Mutations in a nanobody directed at a Paracoccaceae restriction endonuclease

Target restriction endonuclease: MAQQIAVWGIHMGEHVAARPIELGYVAIGWPELGDLGQYPDREALKTALACTYPDKKPGALPVDAGTLFRFCREIRPGDIVIYPSKHDRMVNIGRLRGDYAHVPGDPDEYRNQRHVAWLGRFPRSNFSQSALNEIGSFITLFAVREHAAEFLDKVGLAVPQQPEAAPPFRKFPNSGRGQFRWPAPCAFSPMSFSR

Starting nanobody: QVQLVESGGGLVQPGGSLRLSCVDSRSLSGVDSMNWYRQAPGKERELVAALFIAGTTHYADSVKGRFTISRDNAKNTVYLQMRDLKPEDTAVYYCNLPGEDIRGRDPWGQGTQVTVSS

Structure prediction before any mutation:
Amino acid sequence: MAQQIAVWGIHMGEHVAARPIELGYVAIGWPELGDLGQYPDREALKTALACTYPDKKPGALPVDAGTLFRFCREIRPGDIVIYPSKHDRMVNIGRLRGDYAHVPGDPDEYRNQRHVAWLGRFPRSNFSQSALNEIGSFITLFAVREHAAEFLDKVGLAVPQQPEAAPPFRKFPNSGRGQFRWPAPCAFSPMSFSR
Amino acid sequence: QVQLVESGGGLVQPGGSLRLSCVDSRSLSGVDSMNWYRQAPGKERELVAALFIAGTTHYADSVKGRFTISRDNAKNTVYLQMRDLKPEDTAVYYCNLPGEDIRGRDPWGQGTQVTVSS
């Protein structure tokens, strides 16, 4: 039985400082959406984004919904995350643990979290420029494919053969918990949001 | 049922040194990172030092330059060498594997008390 381990890149704001490393997590924003587990699919996320952030350009909604869906639904326990931390200019490599967690009251407003067992922290100079360019994406959450082997080598892991095969089947943690019903179109004042 | 056992705590004057030990009755030879945490009365548990599987380390700002984490694989032991101890270092110290939710509610075991007092 072959298991496919995905490698992800993630960016977080500099204001988090060392907390992700010290508390063992990675996170994404969009705190006004609440618990992302309530949204069953990408279309639900797109609708929620449009309702919650009415000033957002329509072209950004599919990208943001994709980010939210990957974070909440596609990441699997055991996947690897590459986190280039801005405050100390390090490349942090860790193994994702457990399922998506909603953490209300996070002081950095990063309420959407995944637990991480960190495996190593490295200066950026330890990596090729092309690898650094790949994790320098302006997208918040993305797959790392081209240079996955270089990052994994730093923590003593080897990339298995990477066909287009899907990760091992796991049910979405919250996929069967109930149906989400969208409210009527937003009738309130538009909400402003800066991501 | 195997648990990590911390030892080496005690009472020390400010400026003193202690070395804490963390022993696992199972073999931990090169398998995972090992972390030291502490919890002072009325405060949340915080990471003090991490020794990652890659051999790199992390220290909380409050202890950087004073504490050193290390491992002796032959003895299945991780150490925390603490120097220049201060009253604010007073806490129960715990070792644990990464991936344990530090904000979780489950107790981690007994820990070892470090008290820095005149």
């Amino acid at each position: 039985m072959a298991q496919q381990i995905a490698v992800w890149g993630i960016h977080m704001g500099e204001h988090v400082a060392a907390r992700p490393i010290e508390l063992g997590y990675v996170a994404i924003g969009w705190p006004e959406l609440g618990d992302l587990g309530q949204y069953p699919d990408r279309e639900a996320l797109k609708t929620a984004l449009a309702c919650t952030y009415p000033d957002k350009k329509p072209g950004a909604l599919p990208v943001d919904a994709g980010t939210l869906f990957r974070f909440c639904r596609e990441i699997r326990p055991g996947d690897i995350v590459i986190y280039p931390s801005k405050h100390d200019r390090m490349v942090n490599i860790g193994r994702l643990r457990g399922d998506y967690a909603h953490v209300p009251g996070d002081p950095d407003e990063y309420r959407n979290q995944r637990h991480v067992a960190w495996l190593g922290r490295f200066p950026r100079s330890n990596f090729s420029q092309s690898a650094l360019n790949e994790i320098g994406s302006f997208i918040t959450l993305f797959a790392v494919r081209e240079h996955a082997a270089e990052f994994l080598d730093k923590v003593g892991l080897a990339v298995p053969q990477q066909p287009e095969a899907a990760p091992p089947f796991r049910k979405f943690p919250n996929s069967g918990r109930g149906q989400f019903r969208w409210p009527a179109p937003c009738a309130f004042s538009p909400m402003s949001f800066s991501r | 049922q195997v648990q990590l056992v911390e030892s080496g705590g005690g009472l020390v004057q400010p400026g003193g040194s202690l070395r804490l030990s963390c022993v696992d009755s199972r073999s931990l030879s090169g398998v995972d990172s090992m972390n030291w945490y502490r919890q002072a009365p009325g405060k949340e548990r915080e990471l003090v030092a991490a020794l990652f599987i890659a051999g790199t380390t992390h220290y909380a700002d409050s202890v950087k330059g004073r504490f050193t984490i290390s491992r002796d694989n032959a003895k299945n032991t991780v150490y925390l060498q603490m120097r220049d101890l201060k009253p604010e270092d007073t806490a129960v110290y715990y070792c644990n594997l990464p991936g344990e939710d530090i904000r979780g509610r489950d107790p981690w075991g007994q820990g070892t008390q470090v008290t820095v007092s005149s």

The site centres on the target strand running from A117 to F122. The nanobody's CDR2 lies along it and reaches neighbouring helices at target I21, E22 and V155, while CDR1 meets target W118 and CDR3 lies near target Q113 and H115. Residues are numbered sequentially along each chain, without an antibody scheme, and all mutations are in the binder. Every structure and binding outcome here comes from computation, not experiment. Each mutant is built on and compared with the working design, the best so far.

The mutant with T56V and R103Q is predicted to bind much worse and is set aside. Binder T56 hydrogen-bonds to the backbone of target R121 and touches F122, while binder R103 hydrogen-bonds to target Q113. The mutant cannot be placed reliably. Valine keeps threonine's shape but lacks its hydroxyl, a plausible cost, although either mutation could be responsible.

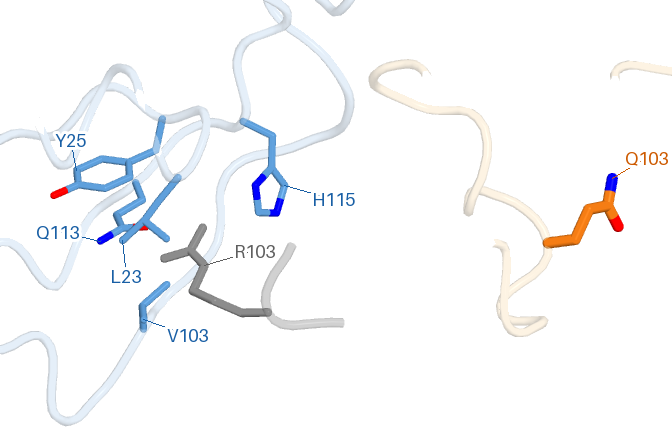
R103Q is overlaid on the earlier pose near target Y25, Q113 and H115, with the old side chain gray, the new one orange and target residues blue. Dashes in these pictures mark polar contacts in a single prediction; the text goes by what most predictions agree on, which may be fewer bonds.

With I53F and T57I, predicted affinity is far lower, and no dependable pose emerges. Binder I53 rests against target L119 and shares a backbone hydrogen bond with it, whereas binder T57 has no persistent contact. A rigid aromatic ring may be too bulky beside the strand.

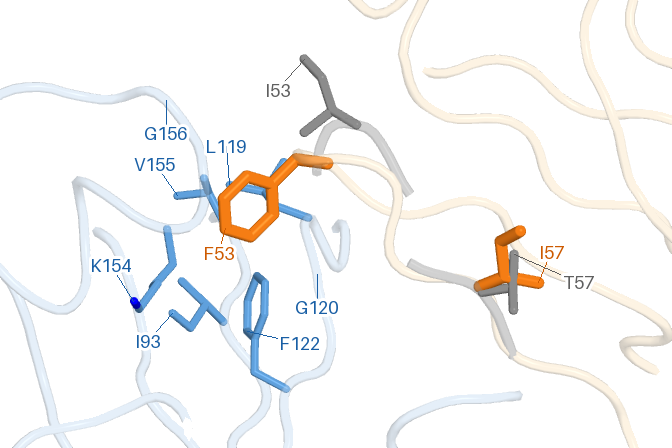
I53F and T57I are overlaid on the earlier pose near target L119, F122 and V155.

A54M with H58F is predicted to impair binding severely, leaving the pose uncertain. Binder A54 hydrogen-bonds to target L119 through its backbone and nestles against F122 and V155. Binder H58 touches target I21, E22 and R121 and hydrogen-bonds to E22. Methionine may crowd the alanine's space, and phenylalanine cannot make the histidine's hydrogen bond.

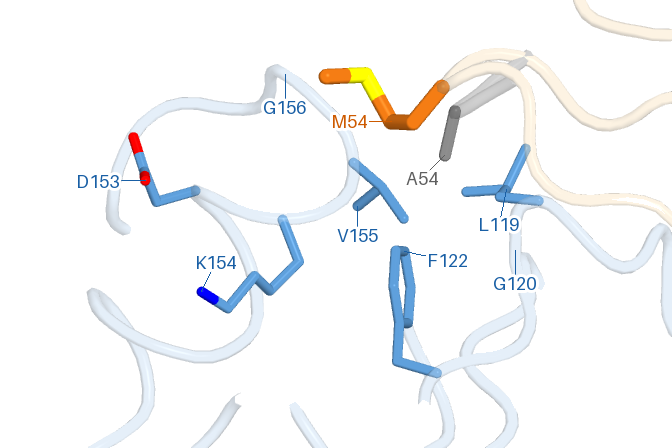
A54M is shown with target L119, F122, K154 and V155.

The pair D32E and I102P is predicted to be beneficial and enters the working design. Neither aspartate nor glutamate at binder position 32 holds a steady contact. Proline at 102 gives up the isoleucine's contact with target L23, and binder P98 leaves target A117. These contacts do not explain the gain, though proline may restrict CDR3 to a useful shape.

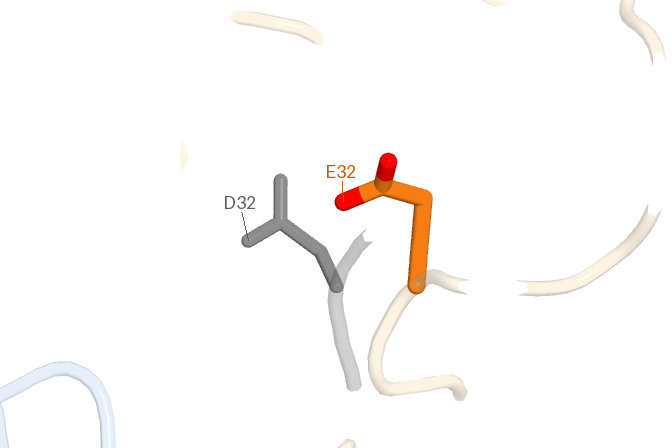
D32E is shown, with no target residue near enough to draw.

For A54L with H58W, computed binding goes down sharply and the model finds no trustworthy placement. Both side chains grow, one where the alanine fits against target F122 and V155, the other where the histidine bonds to target E22. Crowding at either position is a reasonable inference.

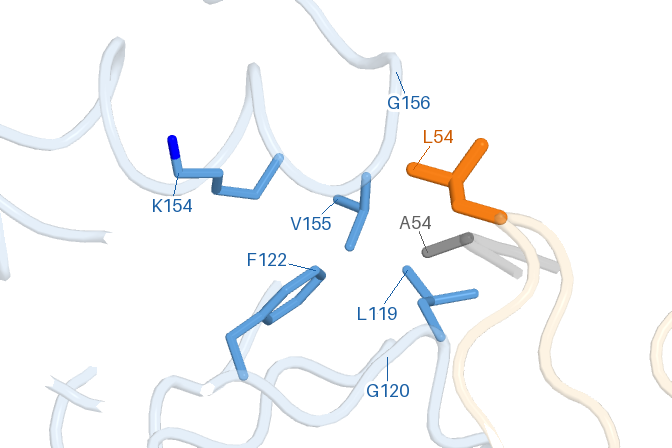
A54L is overlaid on the earlier pose among target L119, F122 and V155.

The mutant carrying S33Q and R103N is predicted to bind better and becomes the working design. Binder S33, initially hydrogen-bonded to the backbone of target W118, by now only grazes that residue. The longer glutamine restores the bond. Position 103 has no lasting contact before or after, so Q33 is the likelier contributor, although it is not tested alone.

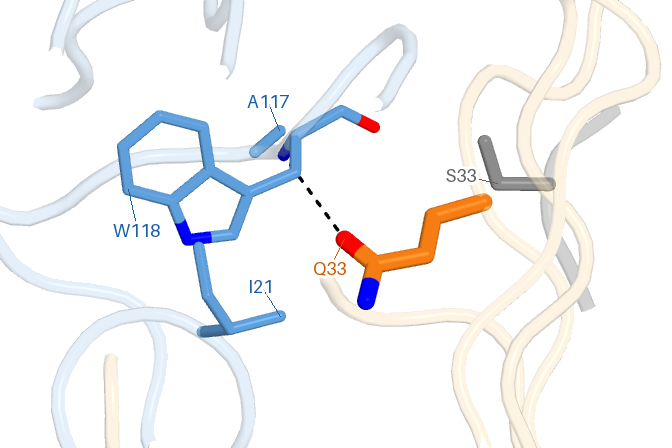
S33Q is shown beside target I21, A117 and W118.

T56K with E100N is predicted to be strongly deleterious, and the pose is unresolved. The mutations remove the threonine that hydrogen-bonds to the backbone of target R121 and a salt bridge that binder E100 now makes with target R97. Lysine also brings positive charge close to R121, which may add repulsion.

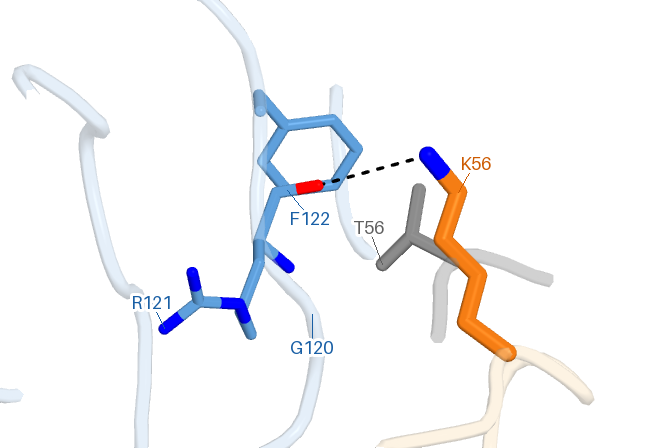
T56K is shown near target G120, R121 and F122.

After I53V and P98I, predicted affinity is higher, and both are carried forward. The smaller valine keeps the contact with target L119. Binder I98 lies against target R97, where proline had no stable contact. Binder D101 gains a backbone-mediated hydrogen bond to R97 and binder P102 settles against target P77 and G78, while binder E32 loses a salt bridge it had acquired with R97. Closer CDR3 engagement plausibly outweighs that loss.

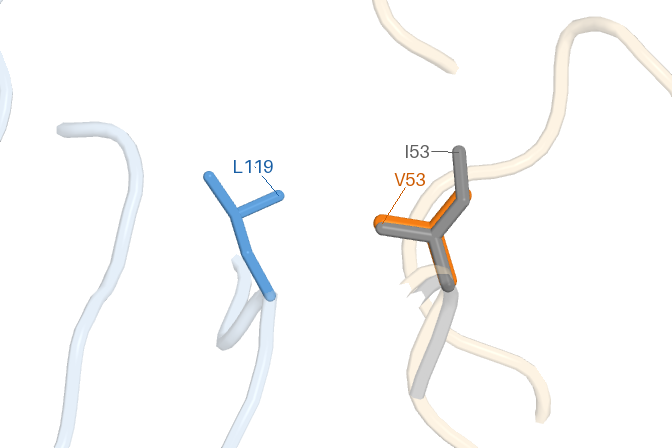
I53V is shown next to target L119.

Combining A54E and G99E gives a mutant predicted to bind far worse, with no reliable pose. Glutamate at 54 would put a charge against the nonpolar target residues F122 and V155. Binder G99 hydrogen-bonds through its backbone to target R97, and adding a side chain may disturb that geometry.

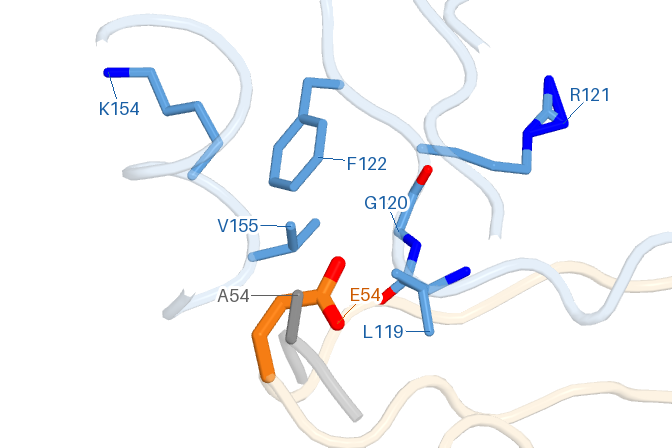
A54E is overlaid on the earlier pose near target F122, K154 and V155.

With V53L and A54I, computed binding drops steeply. Both new residues make backbone hydrogen bonds to target L119, and I54 touches target G120 as well as F122 and V155. However, binder T56 loses its bond to target R121 and its contact with F122, and binder H58 leaves target I21. The added bulk appears to displace the rest of CDR2.

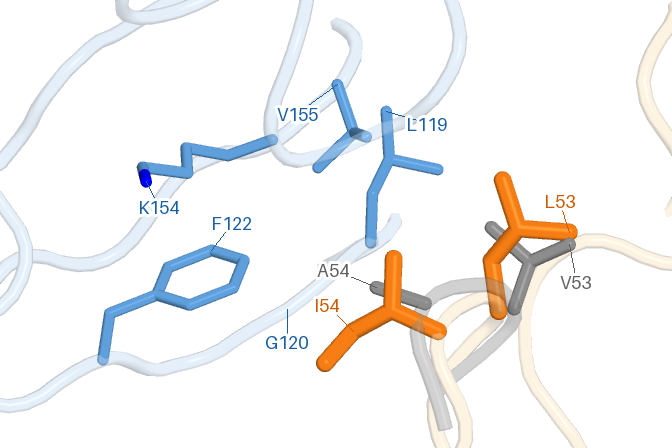
V53L and A54I are shown with target L119, G120, F122 and V155.

Q33E together with N103W is predicted to impair binding greatly, and the complex becomes uncertain. Glutamine can donate a hydrogen bond to the backbone of target W118, which charged glutamate cannot. Binder N103 now touches target P77, where tryptophan may be too large.

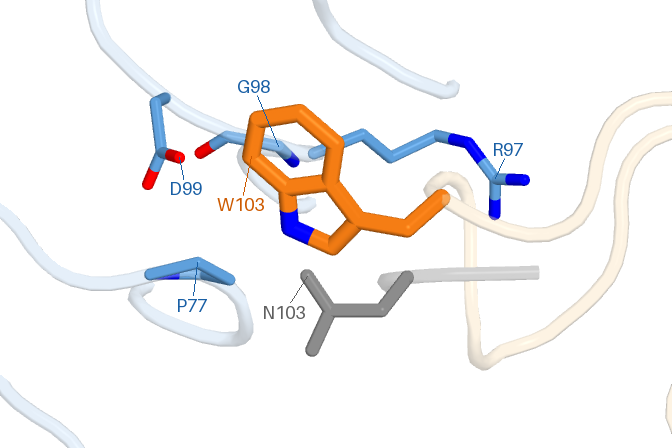
N103W is overlaid on the earlier pose near target P77, R97 and D99.

Predicted affinity for the H58D and P102R mutant is much lower. Binder D58 forms a salt bridge with target R121 but lacks the histidine's contacts with I21 and E22. Binder R102 loses the proline's contacts with target P77 and G78 and its backbone bond to G98. The pose shifts: binder E32 gains target R97 and A117 and binder Q33 bonds to target I21, but binder A54 leaves target F122, and binder I98 and G99 leave R97. The new charge pairs apparently cannot compensate.

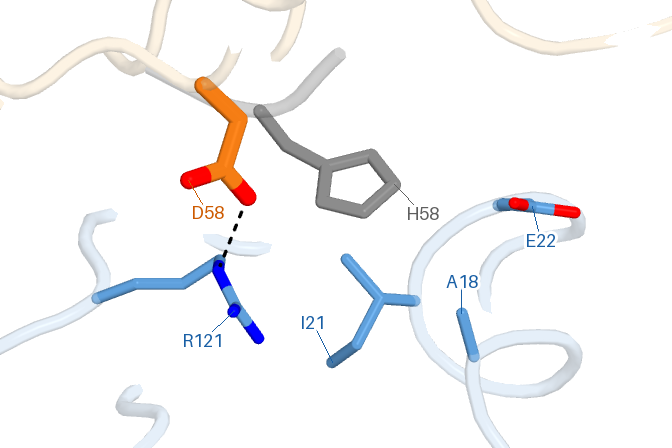
H58D is shown among target A18, I21, E22 and R121.

F52R with D101N is predicted to be highly deleterious and yields no convincing pose. Binder F52 covers the target strand from W118 to R121, so arginine replaces a broad aromatic contact with a positive charge near R121. Asparagine could in principle keep the backbone-mediated bond of binder D101 to target R97, but removes a negative charge beside it.

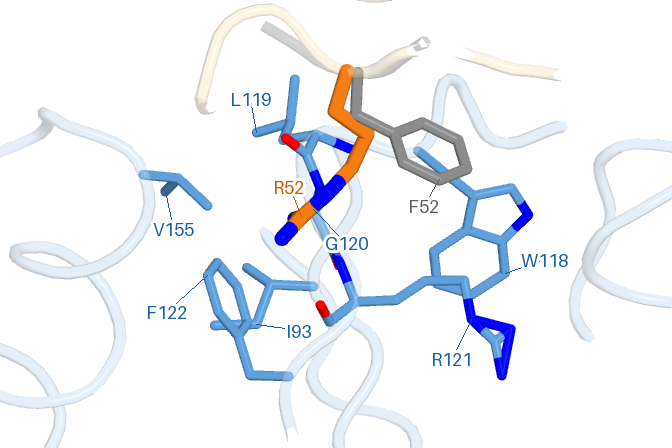
F52R is overlaid on the earlier pose near target W118, L119, G120 and R121.

The Q33F and F52I mutant is predicted to bind much worse and cannot be positioned with confidence. Phenylalanine at 33 has no side-chain donor for the backbone of target W118. Isoleucine at 52 remains hydrophobic but probably covers the strand less well than a flat ring.

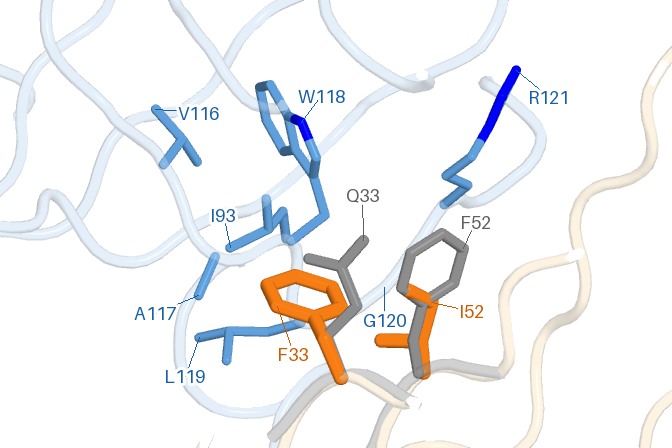
Q33F and F52I are overlaid on the earlier pose along target A117 to R121.

P102V with N103R is predicted to be about neutral, so the working design stands. Binder V102 keeps the contact with target P77 and the backbone bond to G98, exchanging G78 for R95 and R97. Binder R103 trades the asparagine's contact with P77 for a salt bridge to target D99. The gains and losses seem to balance.

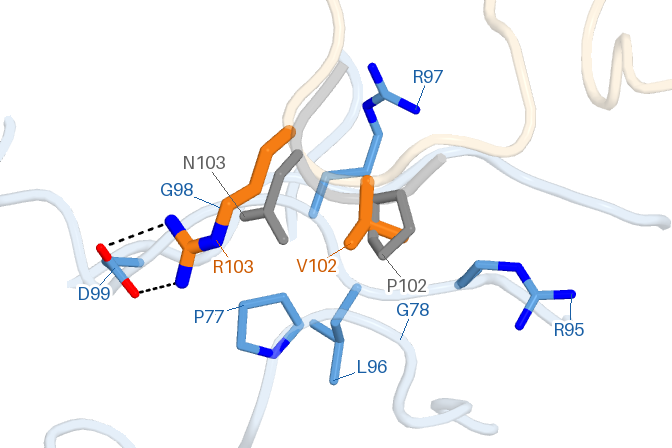
P102V and N103R are shown with target P77, R95, R97, G98 and D99.

The best design overall carries D32E, S33Q, I53V, P98I, I102P and R103N. It has a confidently modelled interface and is predicted to bind far better than the starting nanobody.

Final nanobody: QVQLVESGGGLVQPGGSLRLSCVDSRSLSGVEQMNWYRQAPGKERELVAALFVAGTTHYADSVKGRFTISRDNAKNTVYLQMRDLKPEDTAVYYCNLIGEDPNGRDPWGQGTQVTVSS

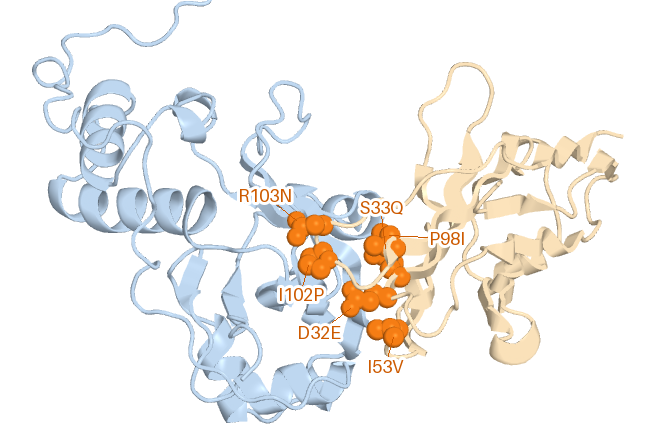
The final complex is shown with the target pale blue, the binder pale orange and side chains that differ from the start as orange spheres.

The predictions favor a close-fitting CDR2 along the target strand from W118 to F122, though paired mutations make each positional preference an inference. In the binder, this means aromatic F52, compact hydrophobic V53, small A54 against target F122 and V155, the T56 hydroxyl at the R121 backbone, and H58 hydrogen-bonding to target E22 and R121. In CDR1, position 33 suits a neutral donor long enough to reach the target W118 backbone, and E32 ends up paired with target R95.

In CDR3, the predictions favor surrounding target R97 with hydrophobic I98, backbone hydrogen bonds from binder G99, D101 and G104, and a salt bridge from binder D106. Position 102 accommodates proline or valine against target P77, and position 103 asparagine or arginine. The changes to avoid are extra bulk at 53 or 54, positive charge at 52 or 56 near target R121, and loss of the hydrogen-bond donors at 33, 56 or 58. A new salt bridge or a larger hydrophobic contact is not expected to help if it displaces neighbouring residues.